Scientist: The target is an Alteromonadaceae antitoxin protein containing an Xre/MbcA/ParS-like toxin-binding domain.

Target sequence: MTNEIDTSTALKLGINILNKWKCTNTQIATILGFCDDTFQNFYGDAKCPTLTTEQLERLSYIVNIHAALNTRFSNSENVYGFMSMENRNEFFNGRTPLSVIYEESSSIHSLRAVCRRIEGMSDR

Starting nanobody binder, numbered sequentially: EVQLVESGGGLVQPGGSLRLSCTTSTSISRFPLLGWYRQAPGKQRELVASIDSLDDTNYADSMKGRFTISRDNARNTVFLEMNNLTTEDTAVYYCNAIRFRGSGPSPSYWGQGTQVTVSS

Predicted structure:
């Protein structure tokens, strides 16, 4: 038996991270790959929805972006605000990391690329 | 490789308090979920408390109000403060950390455990 993070806990964490980044419910649905806002019912007392492989992958990128920021920065303004700050790094090119995620309809490729770039900031 | 080392267990009288510590070999800021579990002899391992990377906590119903999970990122340490202990709290307490991988199974890491014994 594996002791993995359960889907309910992971989804709550991912949604809470996106709320900390000041995403709207529509943006959260798009980023995580939901067709509508049924994930809001989960916050109440609805059962956790069954997630597709792609939705789980998207969720993991959000969680891992936060983990990298949380490791790199010691204050909450940078941890939660970084995604909305204009970034002059060659990859972001003056855009905010969150706006890069929204390019091409929040494609999983854009999300993965942002995640990799941010994780790379904490390496030498 | 991630290593977790628990400490702070021991013998305590009913009504007493203990503070358990779990120190990690890597930054605890990178774990989406950290937690404490316990296992009494002949029983299944059960969740005691968990804390996520946003500092939101979750407690088993029987531990609410008596136990507090917290963390200190600067010291790479997760704590469990246990108050008003009873003999039913006697168990080995385990620290747990979960890392979320992009795809595939997410690895789970466990410490060796620390014994807590509540006895008159």

Colleague: Every structure here, and every gain, loss or neutral effect, is a computational estimate rather than a measurement.

Scientist: Say whether the binder mutations Pro32Leu and Phe100Ser raise binding.

Colleague: They don't; predicted binding falls sharply. In the starting design, CDR1's Pro32 rests on target Val63, while CDR3's Phe100 covers target Ile5, Ala10, Ser60 and Val63 and hydrogen-bonds through its backbone to Asn64. The variant cannot be placed reliably. Serine probably leaves that largely nonpolar patch uncovered, though leucine may contribute.

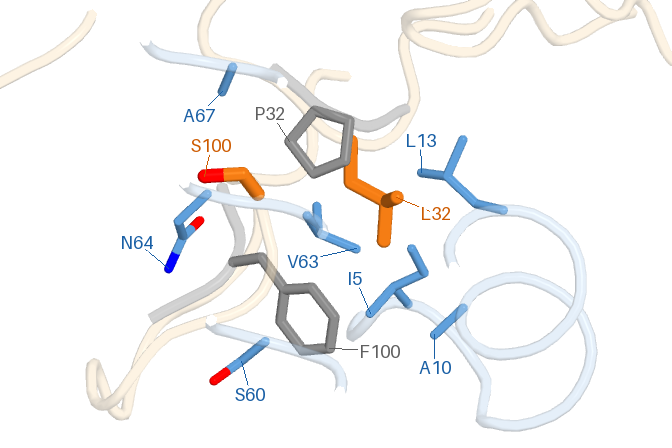
Phe100Ser and Pro32Leu overlaid on the earlier pose near target Ile5 and Val63, with old side chains gray, new ones orange and target residues blue. Here and below, any dashes link polar atoms that lie close in one sampled model; the text follows the consensus of the predictions, so the two can differ.

Scientist: Can Ser53Thr with Leu54Val, in CDR2, be regarded as beneficial for engaging the target?

Colleague: No, the pair is predicted to be detrimental. Thr53 still hydrogen-bonds to target His66. Leu54, however, spans target Leu13, Asn16, Ile17, His66 and Tyr80, whereas the shorter valine meets only Asn16, Lys20 and Tyr80. Thinner hydrophobic packing may contribute.

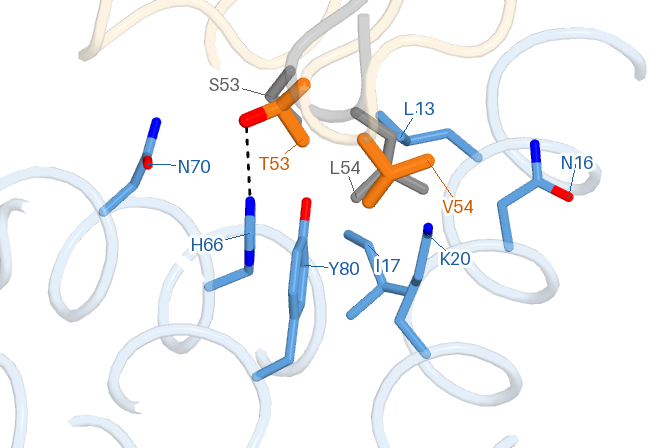
Leu54Val and Ser53Thr beside target Leu13, Ile17 and His66.

Scientist: Do Phe100Ser and Gly102Asn reduce binding?

Colleague: Yes, the predicted reduction is large, and no dependable pose emerges. Gly102 in CDR3 only brushes target Glu57, Ser60, Tyr61 and Asn64. Losing the Phe100 ring is common to both serine variants, making it the likelier cause, though it is never tested alone.

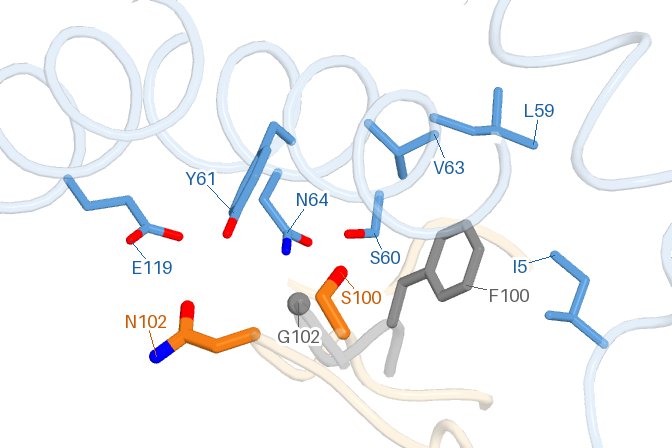
Phe100Ser and Gly102Asn overlaid on the earlier pose near target Val63 and Asn64.

Scientist: Do Asp52Ser and Leu54Pro weaken the interaction?

Colleague: Yes, the modelled interaction weakens greatly. Ser52 keeps aspartate's contact with target Leu13 and adds a hydrogen bond to His66, but Pro54 makes no lasting contact. The binder shifts, its Leu33 trading target Ile5 for Leu13 and its framework Tyr37 reaching target Asp6. Proline's rigid backbone may distort CDR2.

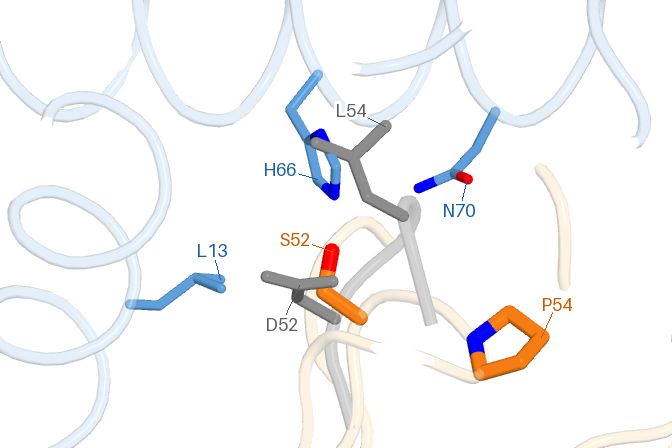
Leu54Pro and Asp52Ser near target Leu13 and His66, with the old binder overlaid on the new pose.

Scientist: Could Leu33Lys and Leu54Phe cost the binder some grip?

Colleague: Yes, the predicted grip loosens considerably. Phe54 retains most of leucine's partners, swapping target His66 for Lys20. In CDR1, Leu33 lies against target Ile5 and Thr9, while Lys33 finds no stable partner. A charge probably suits that spot poorly, though the blame may be shared.

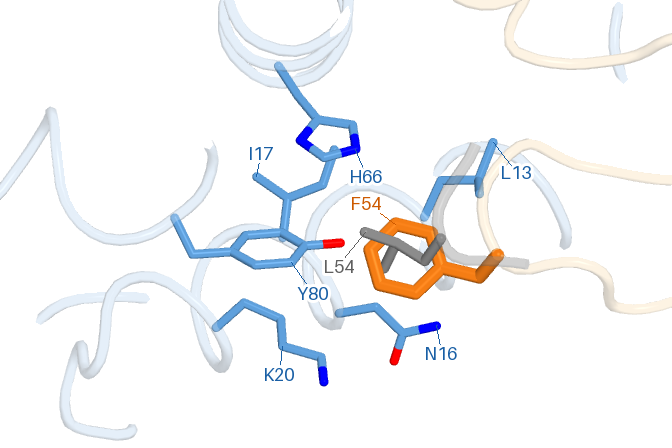
Leu54Phe among target Leu13, Ile17, Lys20 and Tyr80.

Scientist: In the model, do Asp56Gly and Arg101His tighten or loosen the complex?

Colleague: Neither; the modelled complex is about as stable. CDR2 gives up Asp56's faint contact with target Asn16. In CDR3, Arg101 merely grazes target Ser60 and Asn64, and His101 forms a backbone hydrogen bond to Ser60. Both original side chains seem peripheral.

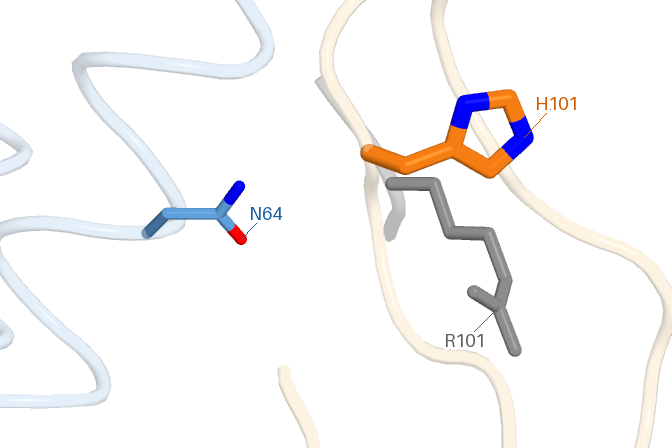
Arg101His beside target Asn64.

Scientist: Say whether Ser27His, Leu54Val and Phe100His raise binding.

Colleague: They don't; they lower predicted binding steeply. His27 in CDR1 sits more firmly on target Thr71, but Val54 misses target Asn16 and Ile17. His100 keeps target Ser60 and Val63 while losing Ile5, Ala10 and the Asn64 bond, suggesting that a polar ring cannot replace a hydrophobic one here.

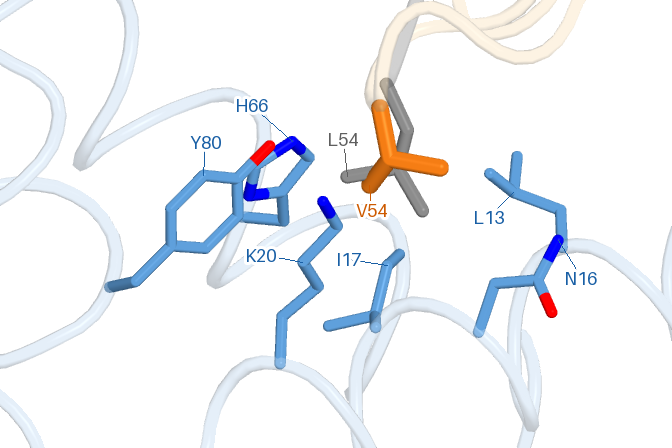
Leu54Val near target Leu13, Ile17 and Tyr80.

Scientist: Can Ser27Gln with Arg101Ser be regarded as beneficial?

Colleague: No, the pair is computed to be inconsequential. Gln27, like serine, only skims target Thr71. Hydrogen bonds appear from the Ser101 backbone to target Ser60 and from binder Ser29 to Thr71, without evident benefit. Arginine's charge again looks dispensable.

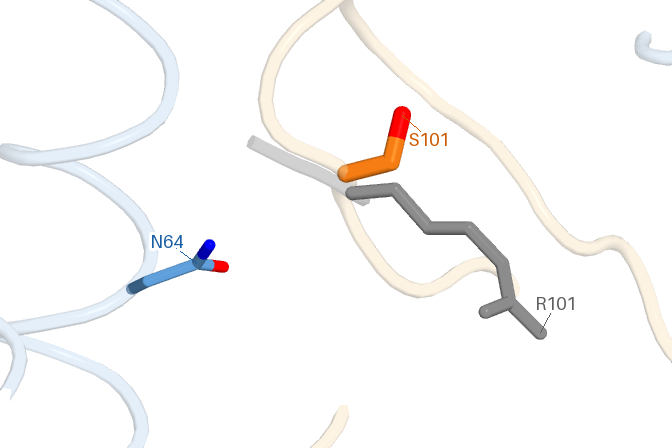
Arg101Ser beside target Asn64.

Scientist: Do Arg30His and Pro105Asn reduce binding?

Colleague: Yes, they reduce predicted binding. CDR1's Arg30 lightly touches target Ala67 and Thr71, whereas His30 packs against Thr71 and hydrogen-bonds to it. Binder Phe100 also gains target Leu59, and CDR3 position 105 makes no sustained contact either way. The contacts don't explain this loss.

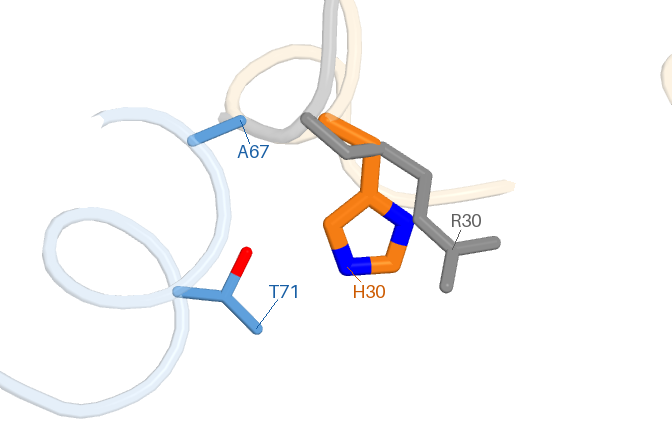
Arg30His beside target Ala67 and Thr71.

Scientist: Do Pro32Glu, Asp56Tyr and Phe100Met weaken the interaction?

Colleague: Yes, the predicted interaction weakens. The pose moves, with Tyr56 settling on target Asn16. Met100 keeps phenylalanine's packing partners and adds target Leu59, but lacks the Asn64 bond. Glu32 puts a charge against nonpolar target Val63, a plausible penalty that this trial cannot isolate.

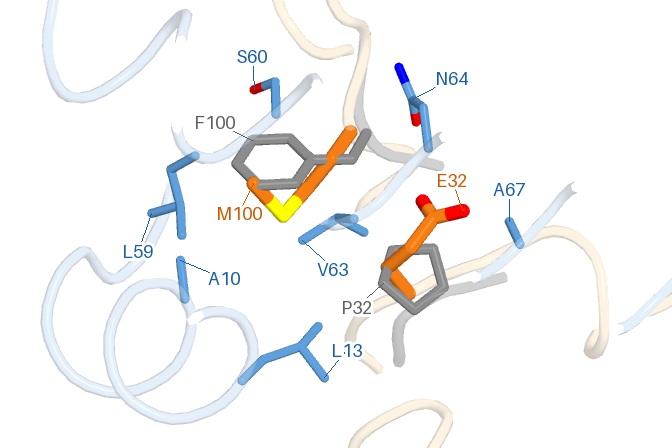
Phe100Met and Pro32Glu near target Leu59, Val63 and Asn64.

Scientist: Could Asp52Thr and Ile98Val cost some grip?

Colleague: Yes, the modelled grip loosens. Thr52 scarcely reaches target Leu13, against which aspartate packs. Val98 in CDR3 still meets target Ile5, with one carbon fewer than isoleucine. Looser packing at either site could be responsible.

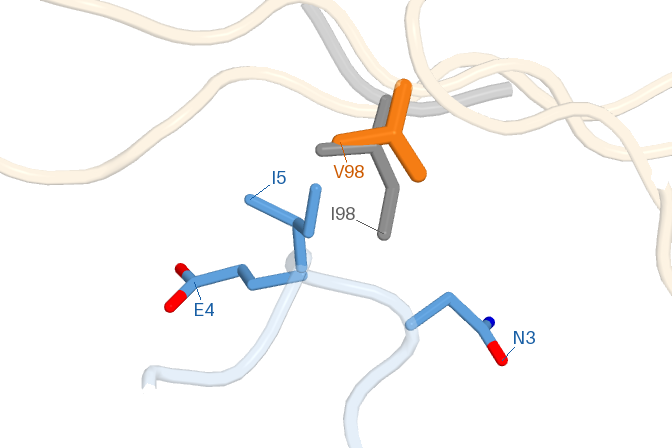
Ile98Val beside target Asn3, Glu4 and Ile5.

Scientist: In the model, do Phe100Met and Arg101Leu tighten or loosen the complex?

Colleague: They tighten the modelled complex, and this variant becomes the current lead. Met100 adds target Leu59 to phenylalanine's contacts, this time preserving the backbone bond to Asn64. Leu101, like arginine, only brushes target Ser60 and Asn64. Flexible, nonpolar methionine may fit the patch better, though the credit belongs to the pair.

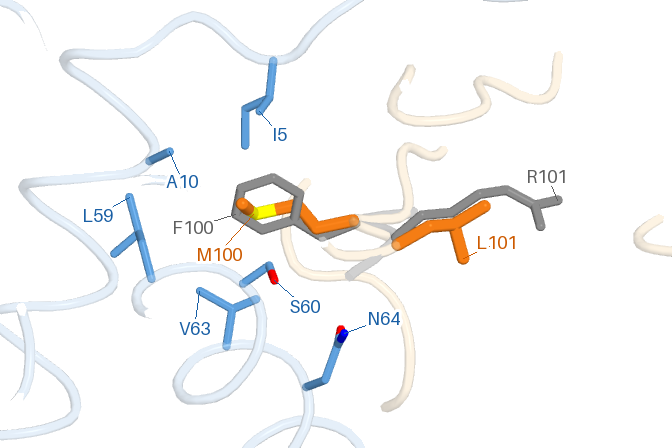
Phe100Met and Arg101Leu near target Ile5, Leu59, Val63 and Asn64.

Scientist: Say whether Pro32Lys and Ser106Val raise binding over the current lead.

Colleague: They don't; predicted binding drops sharply, with no trustworthy pose. CDR3's Ser106 only skirts target Asn3, Glu4 and Ile5, while Pro32 sits on target Val63. Leucine, glutamate and lysine at 32 all accompany losses, so room there may be limited.

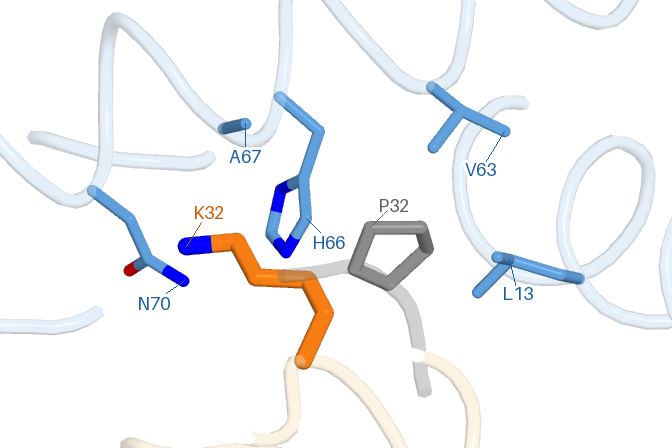
Pro32Lys near target Leu13, Val63 and His66.

Scientist: Can Ser53Met, Leu54Thr and Ser108Asn be regarded as beneficial?

Colleague: No, they are predicted to be strongly detrimental. Met53 lies against target Leu13, His66 and Ala67 but loses the backbone bond to His66. Of leucine's partners, Thr54 retains only target Lys20. CDR3's Asn108 still touches target Asn3, while binder Gly102 loses a backbone bond to target Ser60. Methionine's bulk may disturb CDR2's seating.

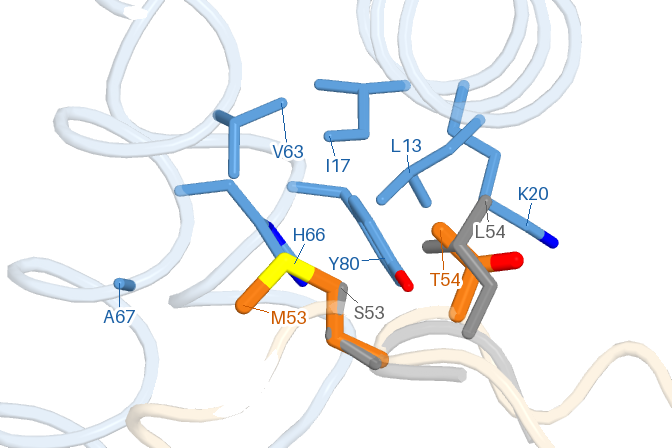
Leu54Thr and Ser53Met near target Leu13, Lys20 and His66.

Scientist: Do Leu54Thr and Tyr109Pro reduce binding?

Colleague: No, predicted binding holds, and the current lead stays. Thr54 again meets only target Lys20, and CDR3 position 109 has no steady partner before or after. The binder shifts, gaining a hydrogen bond from its Ser53 to target His66 but losing contacts with target Ile5, Ser60 and Asn70. The contacts don't explain this tolerance, but Leu54 is evidently not always essential.

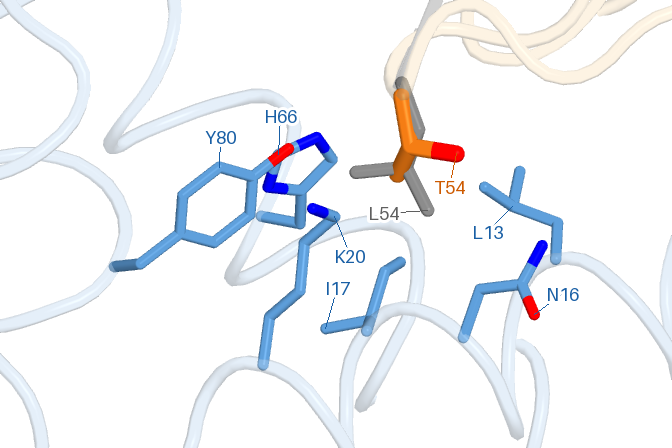
Leu54Thr near target Leu13, Lys20 and Tyr80.

Scientist: Do Ser29Val, Pro32Ala and Ser53Ala weaken the interaction?

Colleague: No, the predicted interaction tightens, and all three join Met100 and Leu101 in the current lead. CDR1's Val29 covers target Asn70 and Thr71, where the preceding lead's serine meets only Asn70. Ala32 trades proline's packing for light contact with target Ile5, Leu13 and Val63. Ala53 keeps the backbone bond to target His66 and adds Leu13, while binder Tyr37 reaches target Met1. Compact nonpolar side chains may seat the loops better, though their separate effects are unknown.

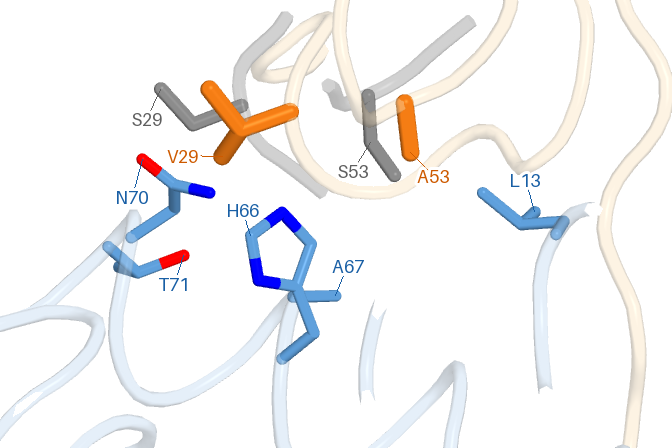
Ser29Val and Ser53Ala near target Leu13, His66, Asn70 and Thr71.

Scientist: Could Gly102Tyr, Ser103Asn and Pro107Ile, all in CDR3, cost some grip?

Colleague: No, the predicted grip stays much as before. Where glycine and serine make glancing contacts, Tyr102 packs against target Tyr61 and Asn64 and hydrogen-bonds to Glu119, and Asn103 meets target Glu57. Ile107 newly grazes target Asn3. However, binder Tyr37 and Leu54 lose target Met1 and Lys20 respectively, perhaps offsetting the gains.

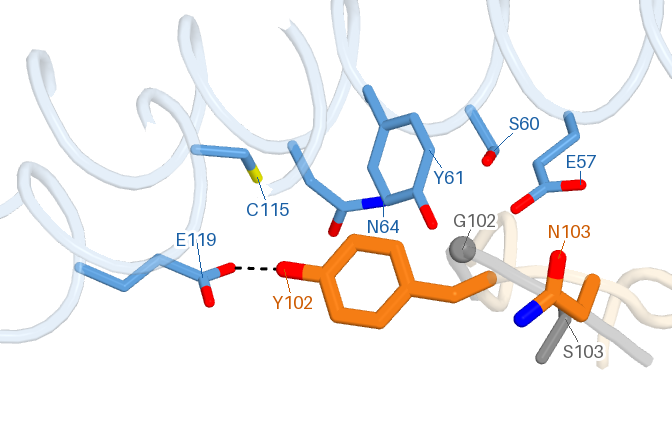
Gly102Tyr and Ser103Asn near target Glu57, Tyr61 and Glu119.

Scientist: Which design comes out best overall?

Colleague: The one carrying Ser29Val, Pro32Ala, Ser53Ala, Phe100Met and Arg101Leu. It is predicted to bind better than the start, with a confidently modelled interface.

Its sequence is: EVQLVESGGGLVQPGGSLRLSCTTSTSIVRFALLGWYRQAPGKQRELVASIDALDDTNYADSMKGRFTISRDNARNTVFLEMNNLTTEDTAVYYCNAIRMLGSGPSPSYWGQGTQVTVSS

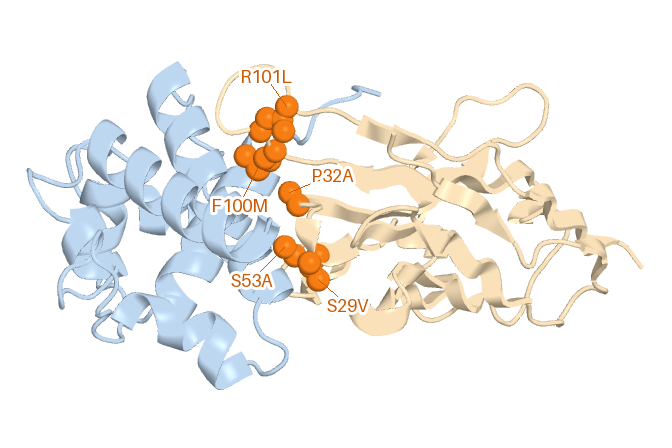
The final complex, with the target pale blue, the binder pale orange and the mutated side chains as orange spheres.

Scientist: What does this target want from a binder?

Colleague: The predictions favor nonpolar coverage of its helices and the loop residue Ile5. Binder position 100 wants a sizeable hydrophobic side chain, methionine in the best design, over target Ile5, Ala10, Leu59, Ser60 and Val63, with a backbone bond to Asn64. Binder Leu33 and Ile98 also cover Ile5. Leucine at 54 spans target Leu13, Ile17, His66 and Tyr80 and is the safest choice, although threonine is tolerated in one shifted pose.

They also favor compact nonpolar residues at binder positions 29, 32 and 53, retaining Asp52 and the backbone bond from 53 to target His66. Position 101 appears permissive. They disfavor polar residues at 100, bulk or charge at 32, lysine at 33 and proline at 54, although every such lesson comes from combined mutations. Extra contacts at the rim do not by themselves improve predicted binding.